Researcher: The target is a DUF4065 domain-containing protein from Campylobacterales, and the binder is a nanobody.

Target sequence: MEILSIVAYFVKNSKIQLTKGRLNKLVYLADWKFSLDYNKQISKINWKFNHYGPYVDDIENSIVNDSLNRFEIVADTTYFGSQKYIIKMKQDLNFSLPNNEEKRVLDLIIELTDELNWTDFINLVYSTYPIKVTSRGDIMDLVKLSKEYKNTKR

Starting nanobody: QVQLQESGGGLVQPGGSLRLSCAASGFTFSKYIMYWVRQAPEKGLEWVSVILSSDGTTYYADSVKGRFTVSRDNAKNTLYLQMNSLKPEDAAQYYCAKLTLSTLLSLDPVRGQGTQVTVSS

The two are predicted to dock like this:
Amino acid sequence: MEILSIVAYFVKNSKIQLTKGRLNKLVYLADWKFSLDYNKQISKINWKFNHYGPYVDDIENSIVNDSLNRFEIVADTTYFGSQKYIIKMKQDLNFSLPNNEEKRVLDLIIELTDELNWTDFINLVYSTYPIKVTSRGDIMDLVKLSKEYKNTKR
Amino acid sequence: QVQLQESGGGLVQPGGSLRLSCAASGFTFSKYIMYWVRQAPEKGLEWVSVILSSDGTTYYADSVKGRFTVSRDNAKNTLYLQMNSLKPEDAAQYYCAKLTLSTLLSLDPVRGQGTQVTVSS
């Protein structure tokens, strides 16, 4: 799926407002789950384990560079005075629909994570195999790592 | 304590039908996504169908779509799989499974003992 179609699916179908950070992790979890089940990612993102965990600029860059301006990024302030950035959809226009396998994975992730607070959500993300075995600063090849993970389960 | 007990397997000829049942206890059945997985000899687990708890939306693997129907009866704590037009490649041990956060991101679901489906002429 194209990045903006995945973003649109999460923003449209989640019951909560999605921050830029949470959206990055949701797309990561979707790519990891899809790699486990189908030996490929939903997206073509090359995931990195950086200071912010599994994170890439690709998602924000796709939103900012969208010629149809279908999204906006809204700054808000947390209770502790730091900033968070909420991704909102302005137009539901010309997004591709997920196929059967993609929809299953996206819907499972939404249903299981929508009610998690940030702490529990981040703990889920950091419990995944790619995070456990990748050095900070390195690229996470999720398809290769999913095959390694399956081999450790014999 | 979660308990899942599959039944309804057996021997059928190609083109035949079976209805699998899964009796669930030890958890609030209506609150959980339930699914069917299968394992043929010398193969890994393959997901077959999923039914959501929120609205009862169903998903099927492409290999069974149009032939299998998953359903649930929350009053009886029971999951069903209606299998029609059975093929030799459908022969497997069938398991019902409860989807949790710990099983979403791993390959080792919480499942029952399974029920054997054999398809032969």

What is the site like?

Modeller: It is mostly helical, mixing hydrophobic target residues such as Leu108, Leu112 and Leu124 with charged ones such as Arg104, Asp107 and Glu111. The nanobody meets it with all three CDR loops and some framework. Numbering is sequential along each chain, with no antibody scheme. All structures and outcomes here are computed rather than measured.

Researcher: Each design builds on the best so far, the incumbent. Binder Ser53 in CDR2 hydrogen-bonds to target Glu111, and Leu101 in CDR3 rests against target Leu112, Leu116 and Leu124. What do S53A and L101P do?

Modeller: Together they are predicted to improve binding, and both carry forward. Ala53 bonds to target Glu111 through its backbone, and Pro101 touches the same leucines. Proline may stiffen the loop, but neither substitution can be credited alone.

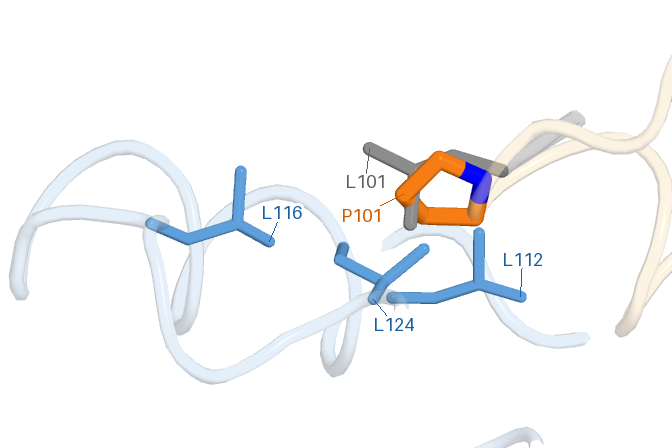
L101P beside target Leu112, Leu116 and Leu124, with the old side chain gray, the new one orange and target residues blue. Each close-up shows one of several predicted models, with close polar atoms joined by dashes; only those that persist from model to model count as bonds in the text.

Researcher: In CDR3, Leu104 contacts target Lys33, Leu108 and Leu112, while binder Leu107 contacts target Leu36, Tyr149 and Lys150. What about L104Y with L107V?

Modeller: Predicted binding is about the same, so the incumbent stays. Tyr104 adds target Ile109, and Val107 trades target Leu36 for Lys153. Lost backbone bonds from CDR2 to target Glu111 may offset any gain.

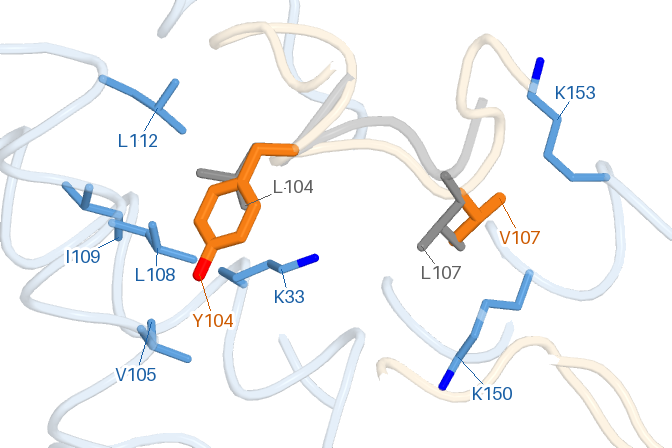
L104Y and L107V with target Lys33, Leu108, Ile109, Leu112, Lys150 and Lys153.

Researcher: Ser54 in CDR2 hydrogen-bonds to target Glu111 through side chain and backbone. How does S54R fare?

Modeller: Predicted binding is stronger, and Arg54 joins the incumbent. It keeps the backbone bond, forms a salt bridge with target Asp114, bonds to the backbone of target Asn13 and lies along Lys15 and Glu111. Its length and positive charge probably suit this acidic stretch.

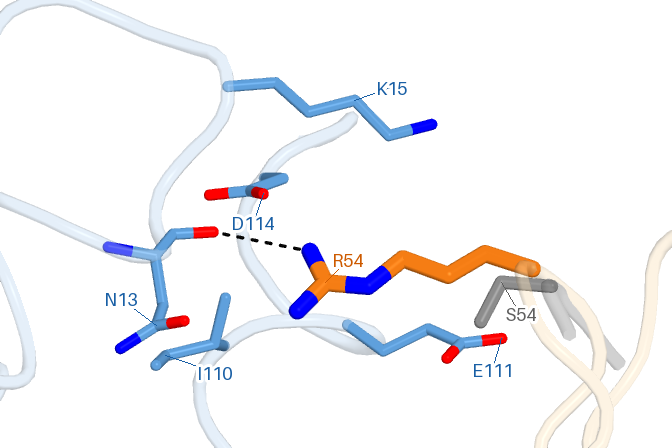
S54R with target Asn13, Lys15, Glu111 and Asp114.

Researcher: And R54I, replacing the arginine that pairs with target Asp114?

Modeller: That design is a poorer predicted binder, so Arg54 stays. Isoleucine still touches target Lys15 and Glu111 but loses the salt bridge and the bond to target Asn13, suggesting that those polar links add something beyond packing.

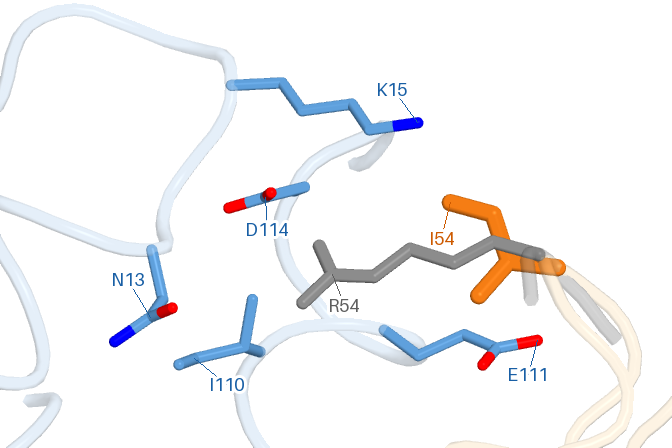
R54I with target Asn13, Lys15, Glu111 and Asp114.

Researcher: In CDR3, Thr100 only grazes target Leu112, while binder Leu104 sits against target Lys33, Leu108 and Leu112. What of T100V with L104I?

Modeller: The pair is computed to be unfavorable and is dropped. Both new residues keep the old partners, so the contacts do not explain the result.

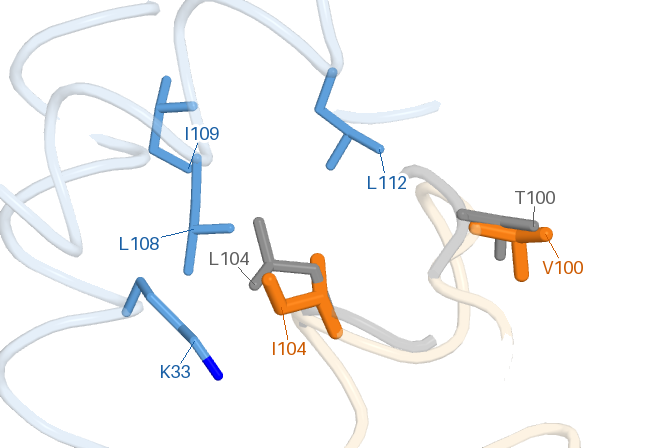
T100V and L104I with target Lys33, Leu108, Ile109 and Leu112.

Researcher: Ile33 in CDR1 nestles against target Leu108, Glu111 and Leu112, and the backbone of binder Ala53 bonds to that glutamate. What happens with I33R and A53H?

Modeller: They are predicted to impair binding greatly, and the incumbent stands. The binder cannot be placed reliably, so its new contacts are unknown. A charge beside the leucines or crowding from histidine could be responsible.

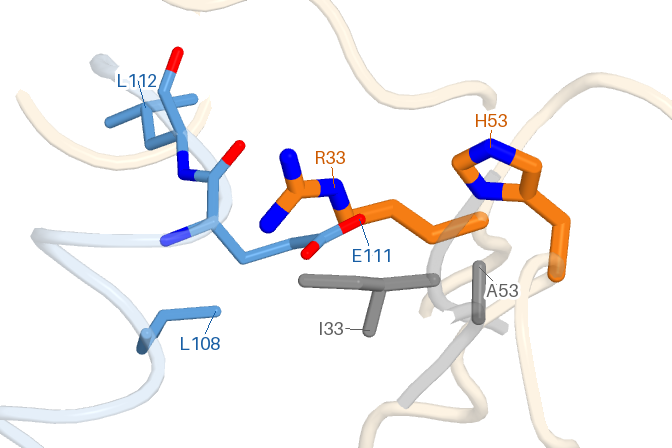
I33R and A53H with target Leu108, Glu111 and Leu112.

Researcher: In the incumbent's CDR3, Leu105 touches target Leu124. What does L105Y do?

Modeller: It is predicted to stabilize the complex and carries forward. Tyr105 fits among target Leu29, Trp32, Lys33, Leu36, Leu124 and Thr128. Its hydroxyl bonds to the backbone of target Leu29, and its own backbone to target Tyr149. The ring seems to fill a largely hydrophobic pocket while the hydroxyl anchors it.

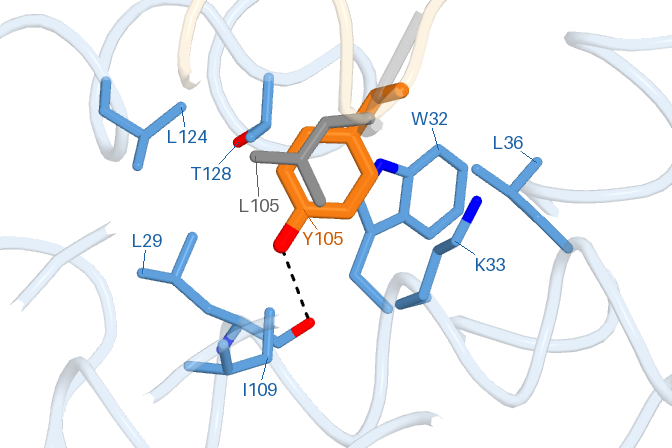
L105Y with target Leu29, Trp32, Lys33, Leu36, Leu124 and Thr128.

Researcher: Binder Pro101 now lies on target Leu112 and Leu116. How does P101W compare?

Modeller: Predicted binding is essentially unchanged, so proline stays. Trp101 reaches target Leu116, Asp120 and Leu124 but leaves Leu112, apparently exchanging one patch for a comparable one.

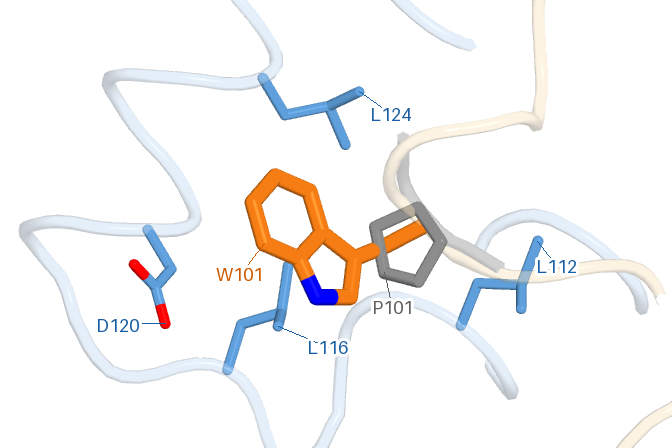
P101W with target Leu112, Leu116, Asp120 and Leu124.

Researcher: Ser106 in CDR3 just brushes target Tyr149. And S106T?

Modeller: It is computed to be neutral and is not kept. Threonine makes the same glancing contact, so its extra methyl group probably has little to engage.

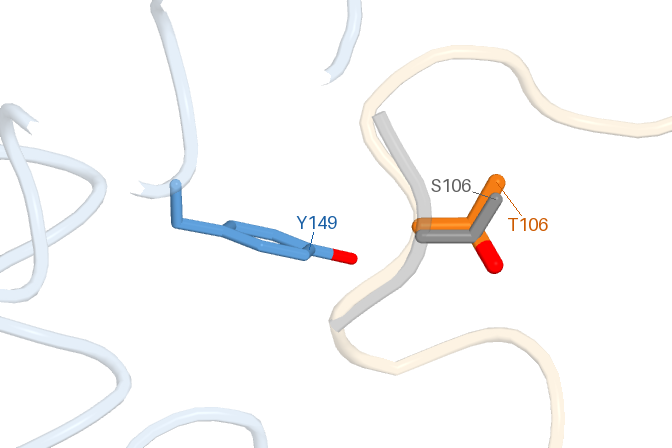
S106T with target Tyr149.

Researcher: Binder Ile33 meets target Leu108, Glu111 and Leu112. Tyr59 in CDR2 hydrogen-bonds to target Lys103 and Asp107 and leans on Arg104. What about I33W with Y59F?

Modeller: Predicted binding is far weaker, and neither is retained. No dependable arrangement of the complex emerges. Tryptophan may be too bulky, and phenylalanine lacks the hydrogen-bonding hydroxyl, but their effects cannot be separated.

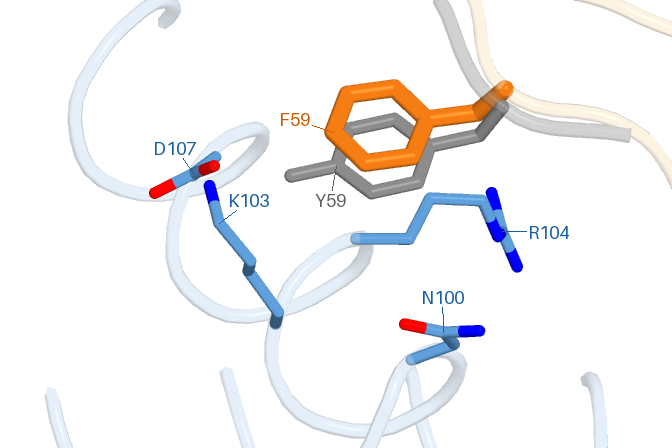
Y59F with target Asn100, Lys103, Arg104 and Asp107.

Researcher: Leu99 in CDR3 presses on target Leu108 and Leu112, and binder Thr100 skims the latter. How do L99W and T100M fare?

Modeller: They are predicted to destabilize the complex severely, so the incumbent holds. The binder shifts: Trp99 meets target Lys33 and Leu108, Met100 finds no lasting partner, and binder Tyr105 loses target Leu29. The large ring may push the loop out of position, though methionine could contribute.

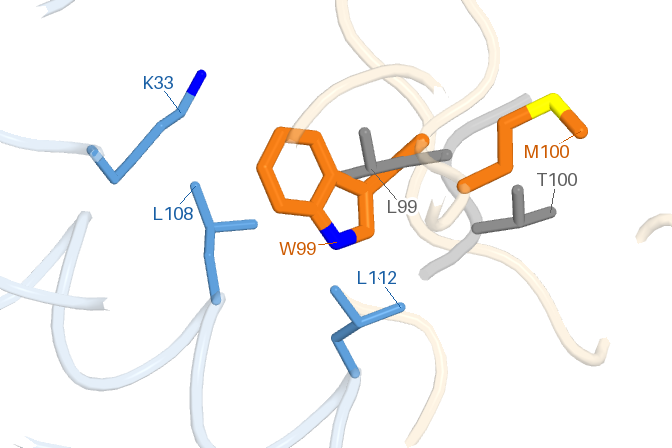
L99W and T100M with target Lys33, Leu108 and Leu112.

Researcher: Binder Leu107 now rests on target Tyr149, Lys150 and Lys153. What does L107P do?

Modeller: It is predicted to impair binding, and leucine stays. Pro107 keeps only a faint contact with target Tyr149, probably because it is too short to reach the lysines' hydrocarbon stems. It may also constrain the backbone.

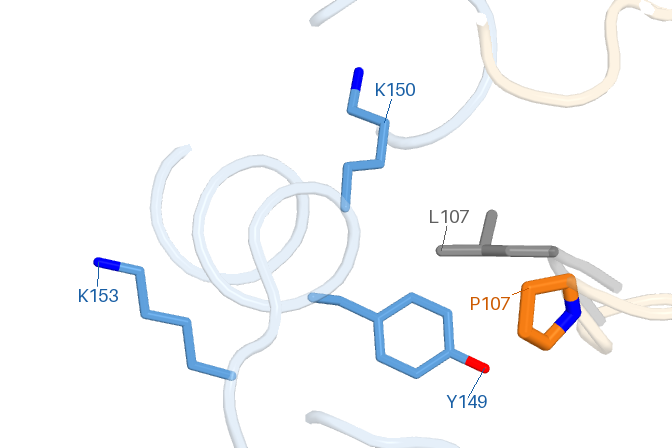
L107P with target Tyr149, Lys150 and Lys153.

Researcher: And Y105D, replacing the binder ring that sits among target Leu29, Trp32, Leu36 and their neighbors?

Modeller: This is a far poorer predicted binder and is set aside. Asp105 hydrogen-bonds to target Trp32 and the Tyr129 backbone but gives up most of the packing. Those bonds probably cannot repay the lost ring and the cost of drawing a charge out of water.

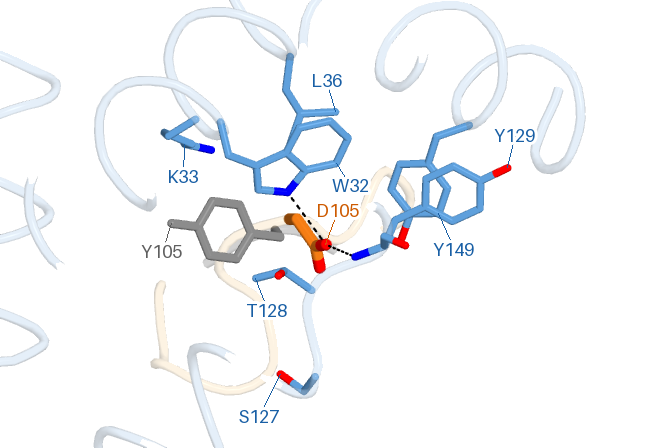
Y105D with target Trp32, Lys33, Leu36, Tyr129 and Tyr149.

Researcher: Leu52 in CDR2 lightly contacts target Asp107, Leu108 and Glu111, while binder Arg54 bridges to target Asp114. What about L52Y with R54N?

Modeller: The pair is computed to be highly unfavorable and is discarded. Tyr52 packs more closely and bonds to the backbones of target Arg104 and Leu108, but Asn54 has no consistent contact. Losing arginine plausibly hurts, as with R54I, although tyrosine may share the blame.

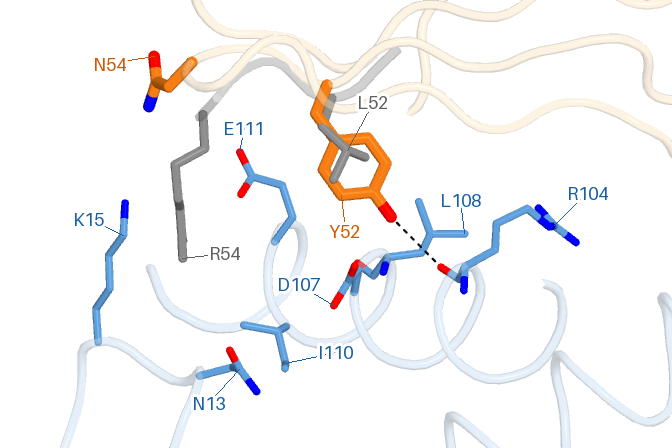
L52Y and R54N with target Lys15, Arg104, Asp107, Leu108 and Glu111.

Researcher: Binder Tyr105 occupies its pocket and bonds to target Leu29. How does Y105R compare?

Modeller: Predicted binding is much weaker, so tyrosine remains. Arg105 bonds to target Ser127 and touches Thr128, abandoning the hydrophobic residues, and binder Leu104 loses its backbone bond to target Lys33. The pocket appears to suit neither charge.

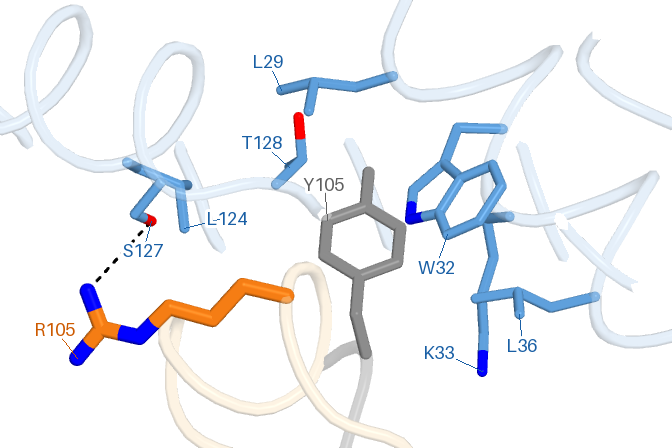
Y105R with target Leu29, Trp32, Lys33, Ser127 and Thr128.

Researcher: Binder Leu52 sits loosely by target Asp107, Leu108 and Glu111, and binder Leu107 lies on target Tyr149, Lys150 and Lys153. What of L52H with L107F?

Modeller: They are predicted to destabilize the complex, leaving the incumbent in place. His52 packs against those same neighbors and hydrogen-bonds to target Glu111, while Phe107 keeps leucine's partners. The contacts offer no clear explanation.

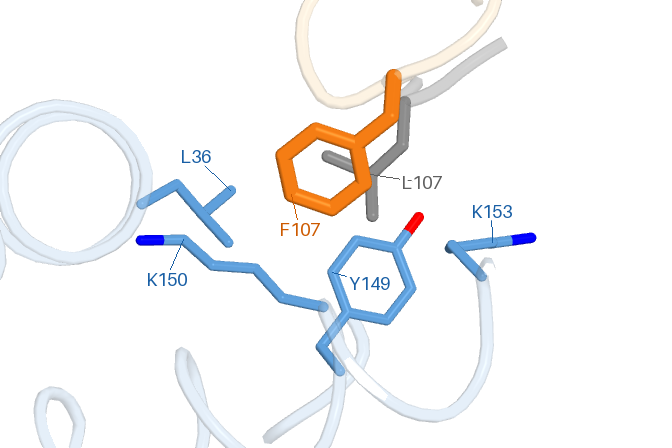
L107F with target Leu36, Tyr149, Lys150 and Lys153.

Researcher: What about L52P with L99G, changing that loosely placed leucine and the one against target Leu108 and Leu112?

Modeller: The design is a much poorer predicted binder and is not adopted. Its position on the target is uncertain. Proline might distort CDR2, while glycine removes a hydrophobic side chain and might loosen CDR3.

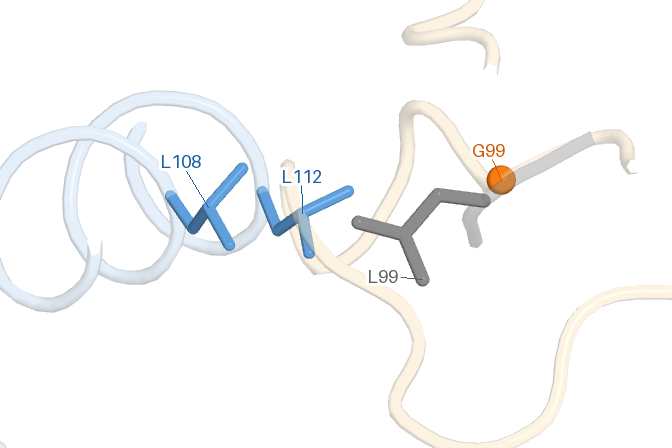
L99G, overlaid on the incumbent's pose, with target Leu108 and Leu112.

Researcher: Which design is best overall?

Modeller: The one carrying S53A, S54R, L101P and L105Y. It is a far better predicted binder than the start, with a confidently modelled interface.

Its sequence: QVQLQESGGGLVQPGGSLRLSCAASGFTFSKYIMYWVRQAPEKGLEWVSVILARDGTTYYADSVKGRFTVSRDNAKNTLYLQMNSLKPEDAAQYYCAKLTPSTLYSLDPVRGQGTQVTVSS

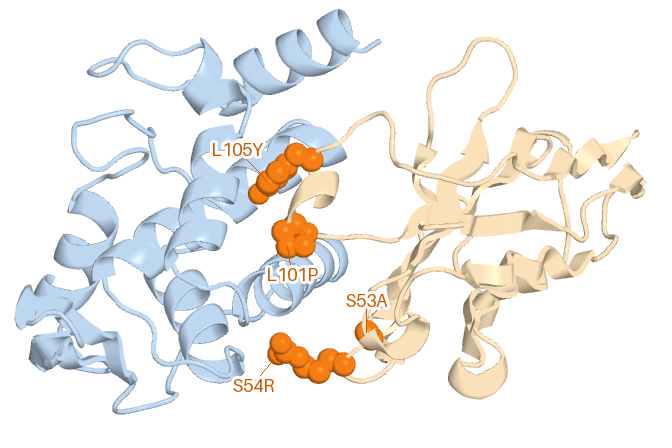
The whole final complex, with the target pale blue, the binder pale orange and side chains that differ from the start as orange spheres.

Researcher: What does this target want from a binder?

Modeller: The predictions most clearly favor tyrosine at binder position 105, filling the pocket and bonding to target Leu29, and arginine at binder position 54, reaching target Asp114. Between them, binder Ile33, Leu99, Pro101 and Leu104 cover the target's leucine patch with nonpolar side chains. On the flanks, binder Tyr59 supplies hydrogen bonds, and binder Leu107 has the length to meet target Lys150 and Lys153.

The predictions disfavor a charge at binder position 105, giving up arginine at 54, and proline at 107. Large changes of size or charge at 33 and 99 also look risky, as does replacing binder Leu52 or Tyr59, though that evidence comes only from paired substitutions. Extra bulk at 101 or 106 is tolerated without predicted gain, and new hydrogen bonds seem a poor trade when they cost hydrophobic packing.